# A minibinder against the YorD domain-containing protein of bacteriophage SP-beta

A loop phenylalanine marks the binding site on this target, a YorD domain-containing protein from bacteriophage SP-beta. A strand bearing acidic side chains and a short helix lie nearby. All structures and binding outcomes described here come from computation rather than measurement.

Target sequence: MDIATAIHNLKPEYEFGIEYVVEDINGTLTLTWLQDIEDKPTDEEIDAKIIELQADWDNQEYVRERIKKYPSIEEQLDMQYWDSVNGTTTWADKIAEIKSAHPKT

Starting minibinder, 78 residues: DEEFRRMREFFRRVGRFGGRYYRRLIEMGKMTVEEAEAAVDRAMENIEKISKERGVSPARYFRFIEAFYRAFLEAAAQ

Folding the sequences together gives this model.
């Protein structure tokens, strides 16, 4: 997570390149405000938001890993159709397998 | 002219960050390519607007916009 992502979360009405910009100088990020705005978030608020958003991102890793494993929507519909015809549970078994391999955190 | 070179480099560095940032937003599904293109256009218009307010000539501020946009595209493409 970075300065721009944090500012967008705190002030969705602010846009990169309008109210502020960020430079990348050899991996060091520097924030510059382009306007004199009374309600801009403080550096402390931005830093705290970065930590919060990073924790939220890390907590969602199981979702991202499940998405990589899920069959396509077309394949899932096909599995459900044939399960109905054949009296089988291949779709439900596959989904459960993926969810158990990547448990919610 | 030292100031001109410093400002052009500033916009180049901003473009590099912006290109990576918007590419990441698109990859995360937080923004469409079309939305990003519009946002970049607004940023370039804002560079022009601020430059005019500060009395910077078109010959100079077009170079700032160019430095920003070129670096942005390079960073977005990797």
């Amino acid at each position: 997570m970075d300065i721009a992502t944090a500012i967008h979360n705190l002030k969705p009405e602010y846009e990169f390149g309008i109210e502020y910009v960020v430079e990348d100088i050899n991996g060091t990020l520097t924030l510059t405000w382009l306007q004199d705005i009374e309600d801009k978030p403080t550096d402390e608020e931005i830093d705290a938001k970065i930590i919060e958003l990073q924790a939220d991102w890390d907590n969602q890793e199981y979702v991202r890993e499940r998405i990589k494993k899920y069959p396509s929507i077309e394949e899932q519909l096909d599995m459900q159709y044939w399960d109905s015809v054949n009296g089988t549970t291949t779709w439900a078994d596959k989904i459960a397998e993926i969810k158990s391999a990547h448990p919610k955190t | 002219d030292e100031e001109f070179r410093r400002m052009r480099e500033f916009f180049r560095r901003v473009g590099r960050f912006g290109g990576r940032y918007y590419r990441r937003l698109i990859e995360m599904g937080k923004m469409t390519v079309e939305e990003a293109e519009a946002a970049v256009d607004r940023a370039m218009e804002n560079i022009e607007k601020i430059s005019k307010e500060r009395g910077v000539s078109p010959a100079r501020y077009f170079r700032f916009i160019e430095a920003f946009y070129r670096a942005f595209l390079e960073a977005a493409a990797q």

In the starting model, the binder's first helix meets target Phe16 through Val14, Phe17, Tyr21 and Tyr22, while its Arg13, Arg20 and Arg24 form salt bridges with target Glu23, Asp24 and Asp2, respectively. The second helix meets the target loop from Glu15 to Ile18. Each round makes replacements in the parent, the best binder so far, and is compared with it.

## The acidic strand and the phenylalanine loop

Round 1 introduces Arg13Tyr/Val14Leu/Arg20His, and the variant ranks far worse. It cannot be placed reliably on the target. In the parent, binder Arg13 and Arg20 pair with the strand's carboxylates, while Val14 sits against target Phe16 and Val21. Lost positive charge and added bulk are both plausible causes, but their effects cannot be separated.

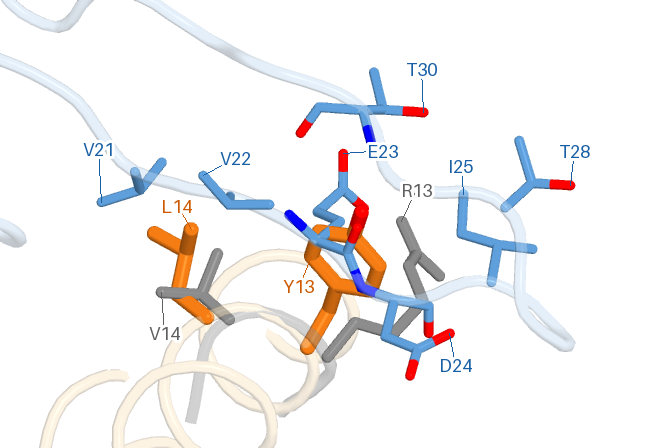
Arg13Tyr and Val14Leu, laid onto the parent's pose near target Val21, Glu23 and Ile25, with old side chains gray, new ones orange and target residues blue. Here and below, any dashes link polar atoms that lie close in one sampled model; the text follows the consensus of the predictions, so the two can differ.

With Phe17Gln in round 2, the modelled interaction gets stronger. The binder's phenylalanine touches target Asp2, Ala4, Phe16, Val22 and Leu29. Glutamine keeps Val22 and Leu29 and turns toward Glu23 and Asp24. Farther along the helix, binder Tyr21 gains target Thr5 and His8, and binder Leu25 also reaches His8, although Arg20 loses its packing against target Asp24. A slimmer, neutral polar side chain may suit the acidic strand and let the helix settle differently. Gln17 is carried forward.

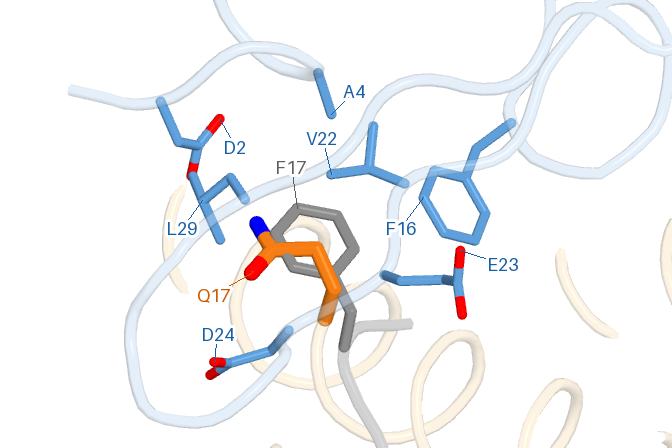
Phe17Gln among target Asp2, Ala4, Phe16, Val22, Glu23, Asp24 and Leu29.

Arg16Ala, in round 3, ranks far worse. Binder Arg16 only grazes target Asp24, and alanine makes no lasting contact. Binder Gln17 also loses target Leu29, and binder Met28 loses target Trp57. So slight a direct contact hardly explains the size of the effect. The arginine may supply longer-range attraction to the acidic strand or help position the helix.

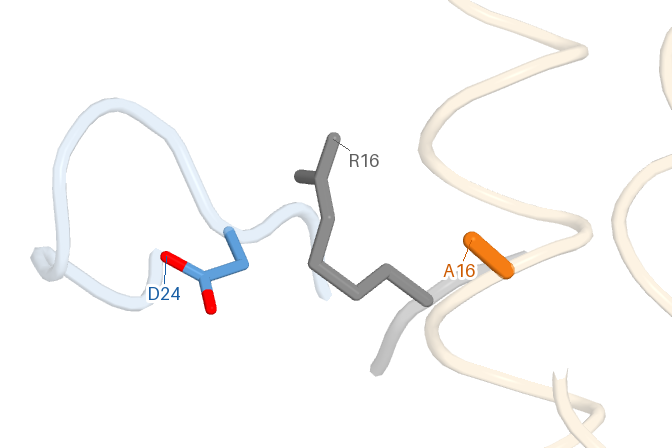
Arg16Ala beside target Asp24.

Round 4 combines Arg13His/Tyr22Trp/Arg24Gln and ranks far below the parent, with no dependable binding geometry. In the parent, binder Arg13 pairs with target Glu23, Tyr22 touches target Phe16, and Arg24 touches target Met1. Histidine is short and mostly uncharged, a poor stand-in for arginine in a salt bridge, but the larger ring at 22 or the lost charge at 24 could also be responsible.

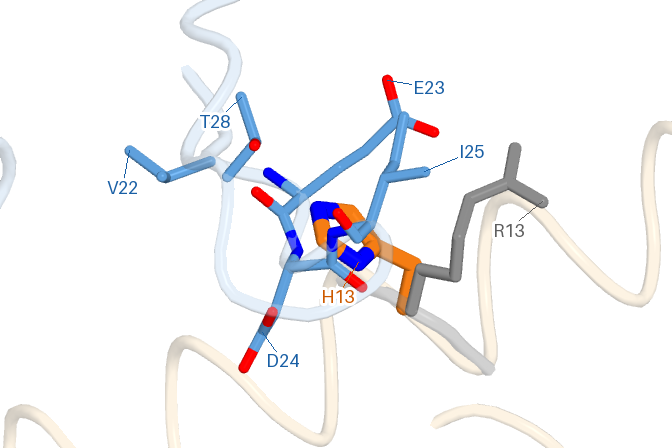
Arg13His, laid onto the parent's pose near target Glu23, Asp24 and Ile25.

In round 5, Tyr21His makes the modelled interaction stronger. The binder's tyrosine spans target Ala4, Thr5, His8 and Phe16, whereas histidine keeps only Ala4 and Phe16. Binder Gln17 now reaches target Phe16 and lets go of Leu29. The smaller ring may fit more comfortably between the target's helix and loop, despite touching less of the surface. His21 joins the parent.

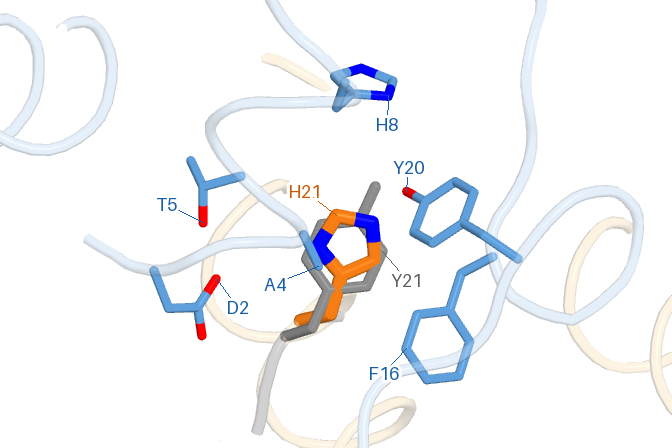
Tyr21His near target Ala4, Thr5, His8 and Phe16.

Round 6 tests Arg13Lys/Arg20Glu/Ala43Lys, which ranks far worse and yields no trustworthy pose. Lysine preserves the charge that binder Arg13 offers target Glu23, but has less reach. Glu20 would bring a negative charge near target Asp24, and Lys43 would put a long side chain where alanine just brushes the target's Phe16 to Ile18 loop. Repulsion and crowding are possible explanations, neither tested alone.

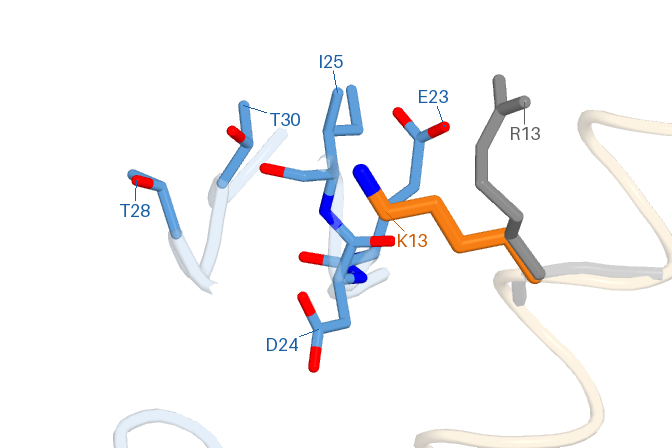
Arg13Lys, laid onto the parent's pose near target Glu23, Asp24 and Ile25.

## The second helix and the flanks of the site

Phe10Arg/Leu25Glu/Asn46Phe follows in round 7 and also ranks far worse. Its position on the target is uncertain. Charges replace two nonpolar binder side chains: Phe10, which rests on target Val21 and Glu23, and Leu25, which rests on target His8. Phenylalanine at 46 cannot reproduce the asparagine's side-chain hydrogen bonding, and the parent's Asn46 bonds to the backbone of target Gly17. Any of these could contribute.

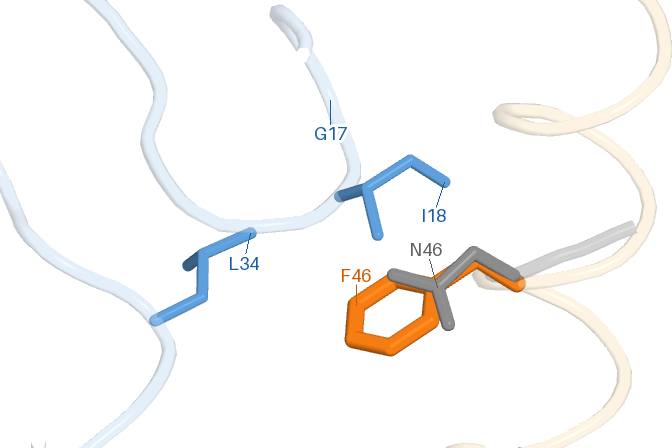
Asn46Phe, laid onto the parent's pose near target Gly17, Ile18 and Leu34.

The round 8 variant, Lys30Gln/Ala43Val/Phe72Asn, ranks better. In a binder loop, Gln30 forms a hydrogen bond to target Asn9, where lysine had no steady partner. Val43 fits against target Gly17, which alanine only skimmed, and glycine's lack of a side chain plausibly leaves room for it. Position 72, in the binder's third helix, has no stable target contact before or after.

Binder Arg42 gains packing against target Glu15. Meanwhile, binder Arg13 and Tyr22 lose packing against target Glu23 and Phe16, respectively, and binder Asn46 loses its hydrogen bond to target Gly17. The gain belongs to the combination, and all three replacements are carried forward.

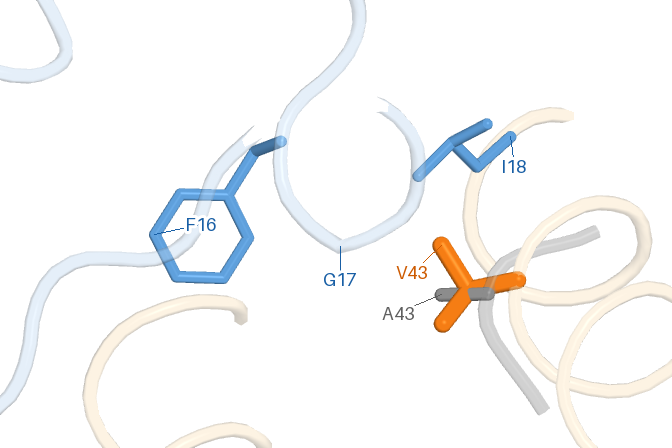
Ala43Val beside target Phe16, Gly17 and Ile18.

Tyr22Ile weakens the modelled interaction in round 9. Binder Tyr22 by now has only a marginal contact with target Phe16, and isoleucine has no steady one, though binder Arg13 regains packing against target Glu23. These small shifts leave the result largely unexplained. Tyrosine may support the binder's own structure better than a β-branched residue does in this helix.

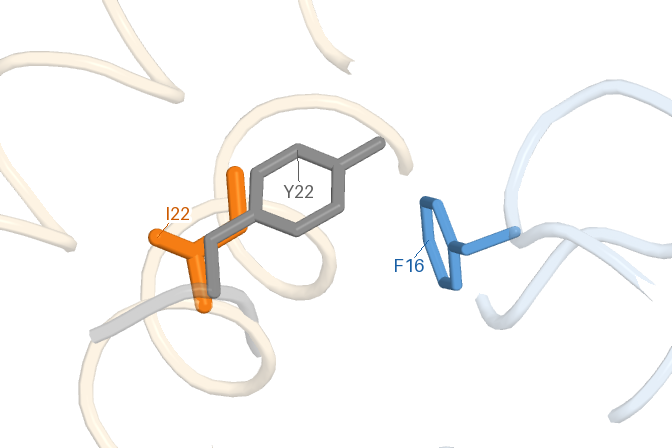
Tyr22Ile near target Phe16.

Round 10 brings Arg13Tyr/Met28Leu/Val43Trp, and the design ranks far worse, without a reliable docked arrangement. Tyrosine cannot form binder Arg13's salt bridge to target Glu23. Leucine is shorter and less flexible than binder Met28, which reaches target Met1, Thr5 and Trp57, and tryptophan may be too large for the space beside target Gly17. Position 13 again changes in company, so its share is unknown.

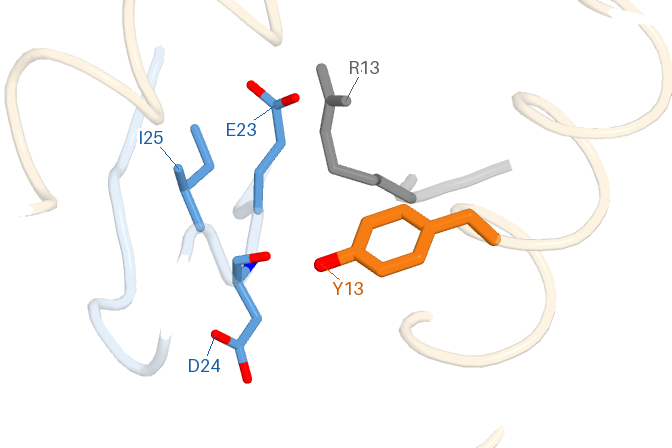
Arg13Tyr, laid onto the parent's pose near target Glu23, Asp24 and Ile25.

## The target helix and the strand opposite

Under Leu25Ser in round 11, the modelled interaction gets weaker. Binder Leu25 lies against target His8, while serine only just reaches Thr5 and His8. Binder His21 gains hydrogen bonds to target Thr5, and binder Arg13 regains packing against target Glu23. However, binder Gln30 loses its bond to target Asn9, and binder Arg42 its packing against target Glu15. The new polar contacts apparently do not make up for these losses and the missing nonpolar cover on His8.

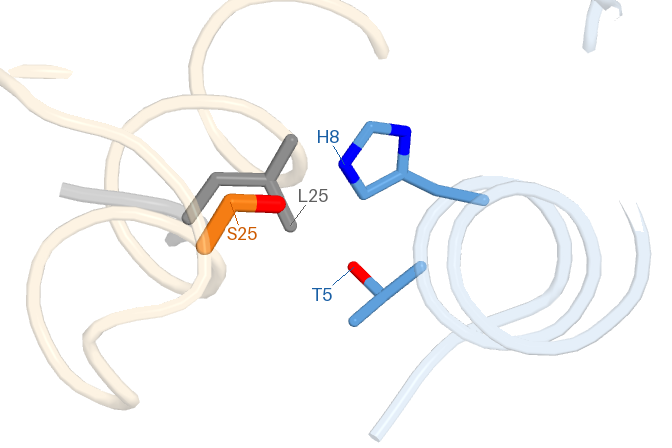
Leu25Ser near target Thr5 and His8.

Round 12 applies Gln17Arg/Leu25Ala/Asn46Glu, which ranks far worse and has no well-defined pose. Arginine could complement the acidic strand, yet may be too long for the space binder Gln17 fills among target Phe16, Val22 and Glu23. Alanine would give up much of the cover on target His8, consistent with the serine result, and Glu46 would place a charge beside target Ile18. The individual effects remain unresolved.

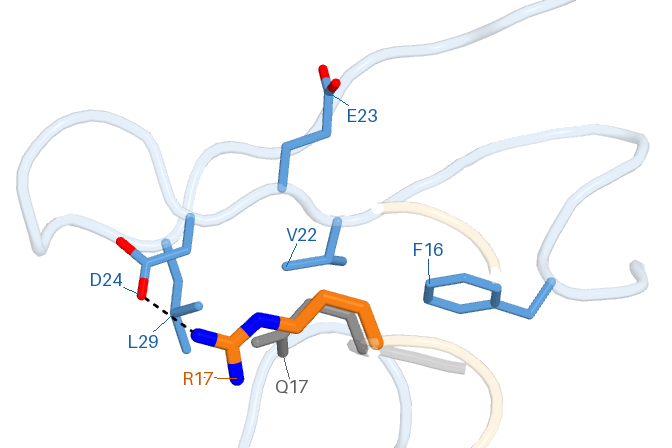
Gln17Arg near target Phe16, Val22, Glu23, Asp24 and Leu29.

Arg20Lys leaves the ranking essentially unchanged in round 13. Binder Arg20 forms a salt bridge with target Asp24 in the parent, while lysine has no persistent partner. That particular bridge seems dispensable, at least when the positive charge remains. The parent keeps Arg20.

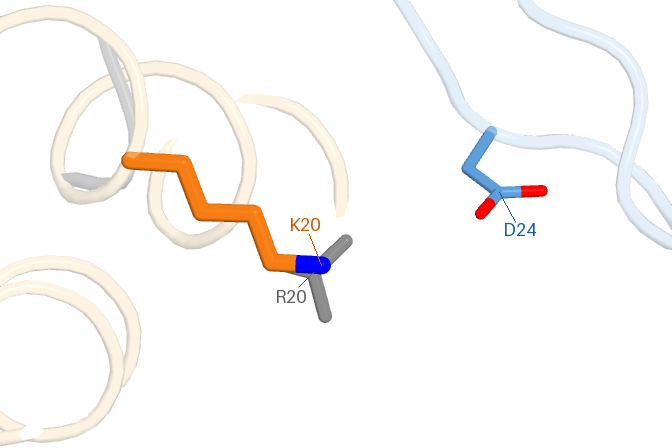
Arg20Lys beside target Asp24.

In round 14, Gln30Glu ranks about level with the parent. The binder loses its hydrogen bond to target Asn9, and glutamate only brushes target His8. Binder Arg13 gains packing against target Glu23 as binder Arg42 loses it against target Glu15. The bond to Asn9 thus appears to add little by itself, making it a doubtful explanation for round 8. Gln30 stays.

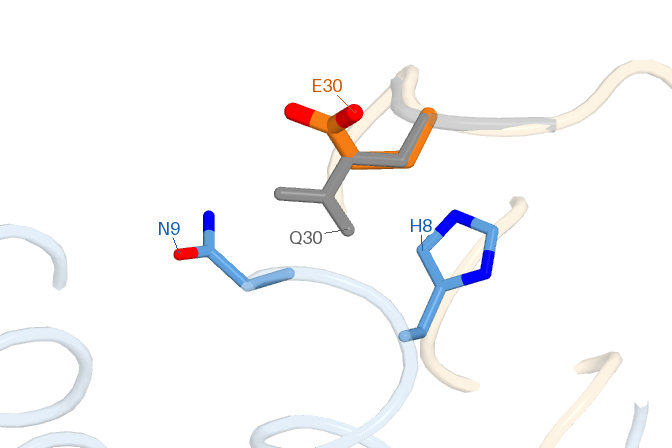
Gln30Glu near target His8 and Asn9.

Round 15 restores the starting residue with Gln17Phe, and the variant ranks far worse. Binder Gln17 touches target Phe16, Val22 and Glu23, whereas the phenylalanine variant has no credible pose. This single replacement agrees with round 2 in favoring glutamine. Since the starting design does accommodate Phe17, the intervening replacements may have left less room for its ring.

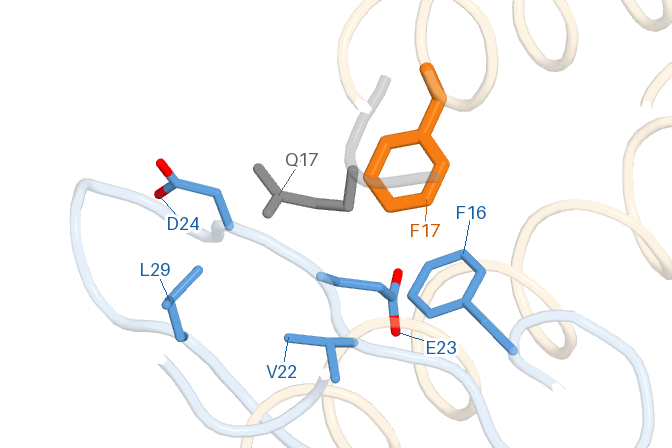
Gln17Phe, laid onto the parent's pose near target Phe16, Val22, Glu23, Asp24 and Leu29.

Met31Leu, in round 16, makes no appreciable difference to the ranking. The methionine, in a binder loop, only skims target His8, and leucine makes no steady contact. Binder Arg42 loses packing against target Glu15. Position 31 looks peripheral enough to accept either nonpolar side chain, and Met31 is retained.

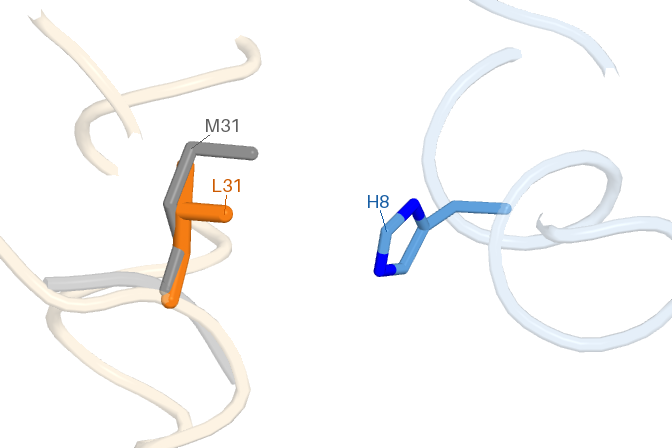
Met31Leu near target His8.

With Phe10Met in round 17, the modelled interaction holds about steady. Binder Phe10 lies against target Val21 and Glu23, while methionine just reaches Glu23. Binder Arg13 and Val14 gain packing against that glutamate, perhaps compensating, and binder Arg42 loses packing against target Glu15. An aromatic ring appears optional here, but the parent keeps Phe10.

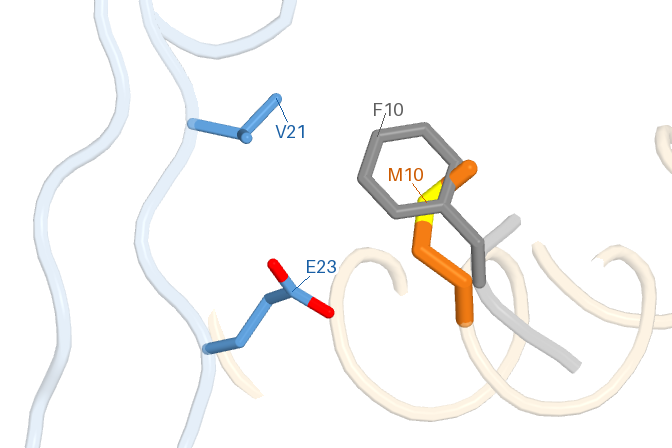
Phe10Met near target Val21 and Glu23.

## The assembled interface

The best design overall is the round 8 variant, which carries Phe17Gln/Tyr21His/Lys30Gln/Ala43Val/Phe72Asn. It ranks far better than the start, and its interface is predicted with confidence.

Final sequence: DEEFRRMREFFRRVGRQGGRHYRRLIEMGQMTVEEAEAAVDRVMENIEKISKERGVSPARYFRFIEAFYRANLEAAAQ

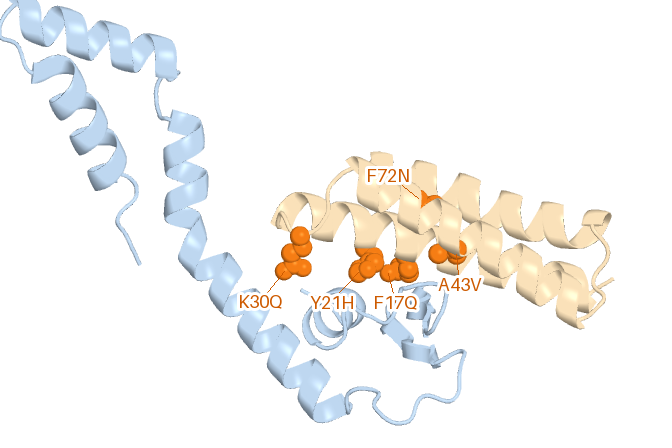
The final complex, with the target pale blue, the binder pale orange and the side chains that differ from the start as orange spheres.

The predictions favor a binder helix that surrounds target Phe16 with side chains of moderate size. Glutamine at binder position 17 and histidine at 21 have the clearest support, each outranking a larger aromatic residue as a single replacement. Val14 completes this group. Toward the target helix, the models prefer leucine to serine at binder position 25, against target His8, while binder Met28 covers target Met1, Thr5 and Trp57. Binder position 22 does better as tyrosine than as isoleucine.

Facing target Glu23 and Asp24, the predictions favor keeping positive charge. Binder Arg16 matters despite its slight contact, and position 20 accepts arginine or lysine. Arg13 is prudent to keep, since every variant lacking it ranks far worse, although each has other replacements too. On the second helix, binder Arg42 pairs with target Glu15, Val43 fits against target Gly17 and Asn46 meets target Ile18, though none is tested alone. Binder positions 10, 30 and 31 tolerate the similar-sized side chains tried singly.

The predictions argue most directly against phenylalanine at binder position 17, alanine at 16, serine at 25 and isoleucine at 22. With less certainty, they also discourage an acidic side chain facing target Asp24 and bulky ones facing target Gly17.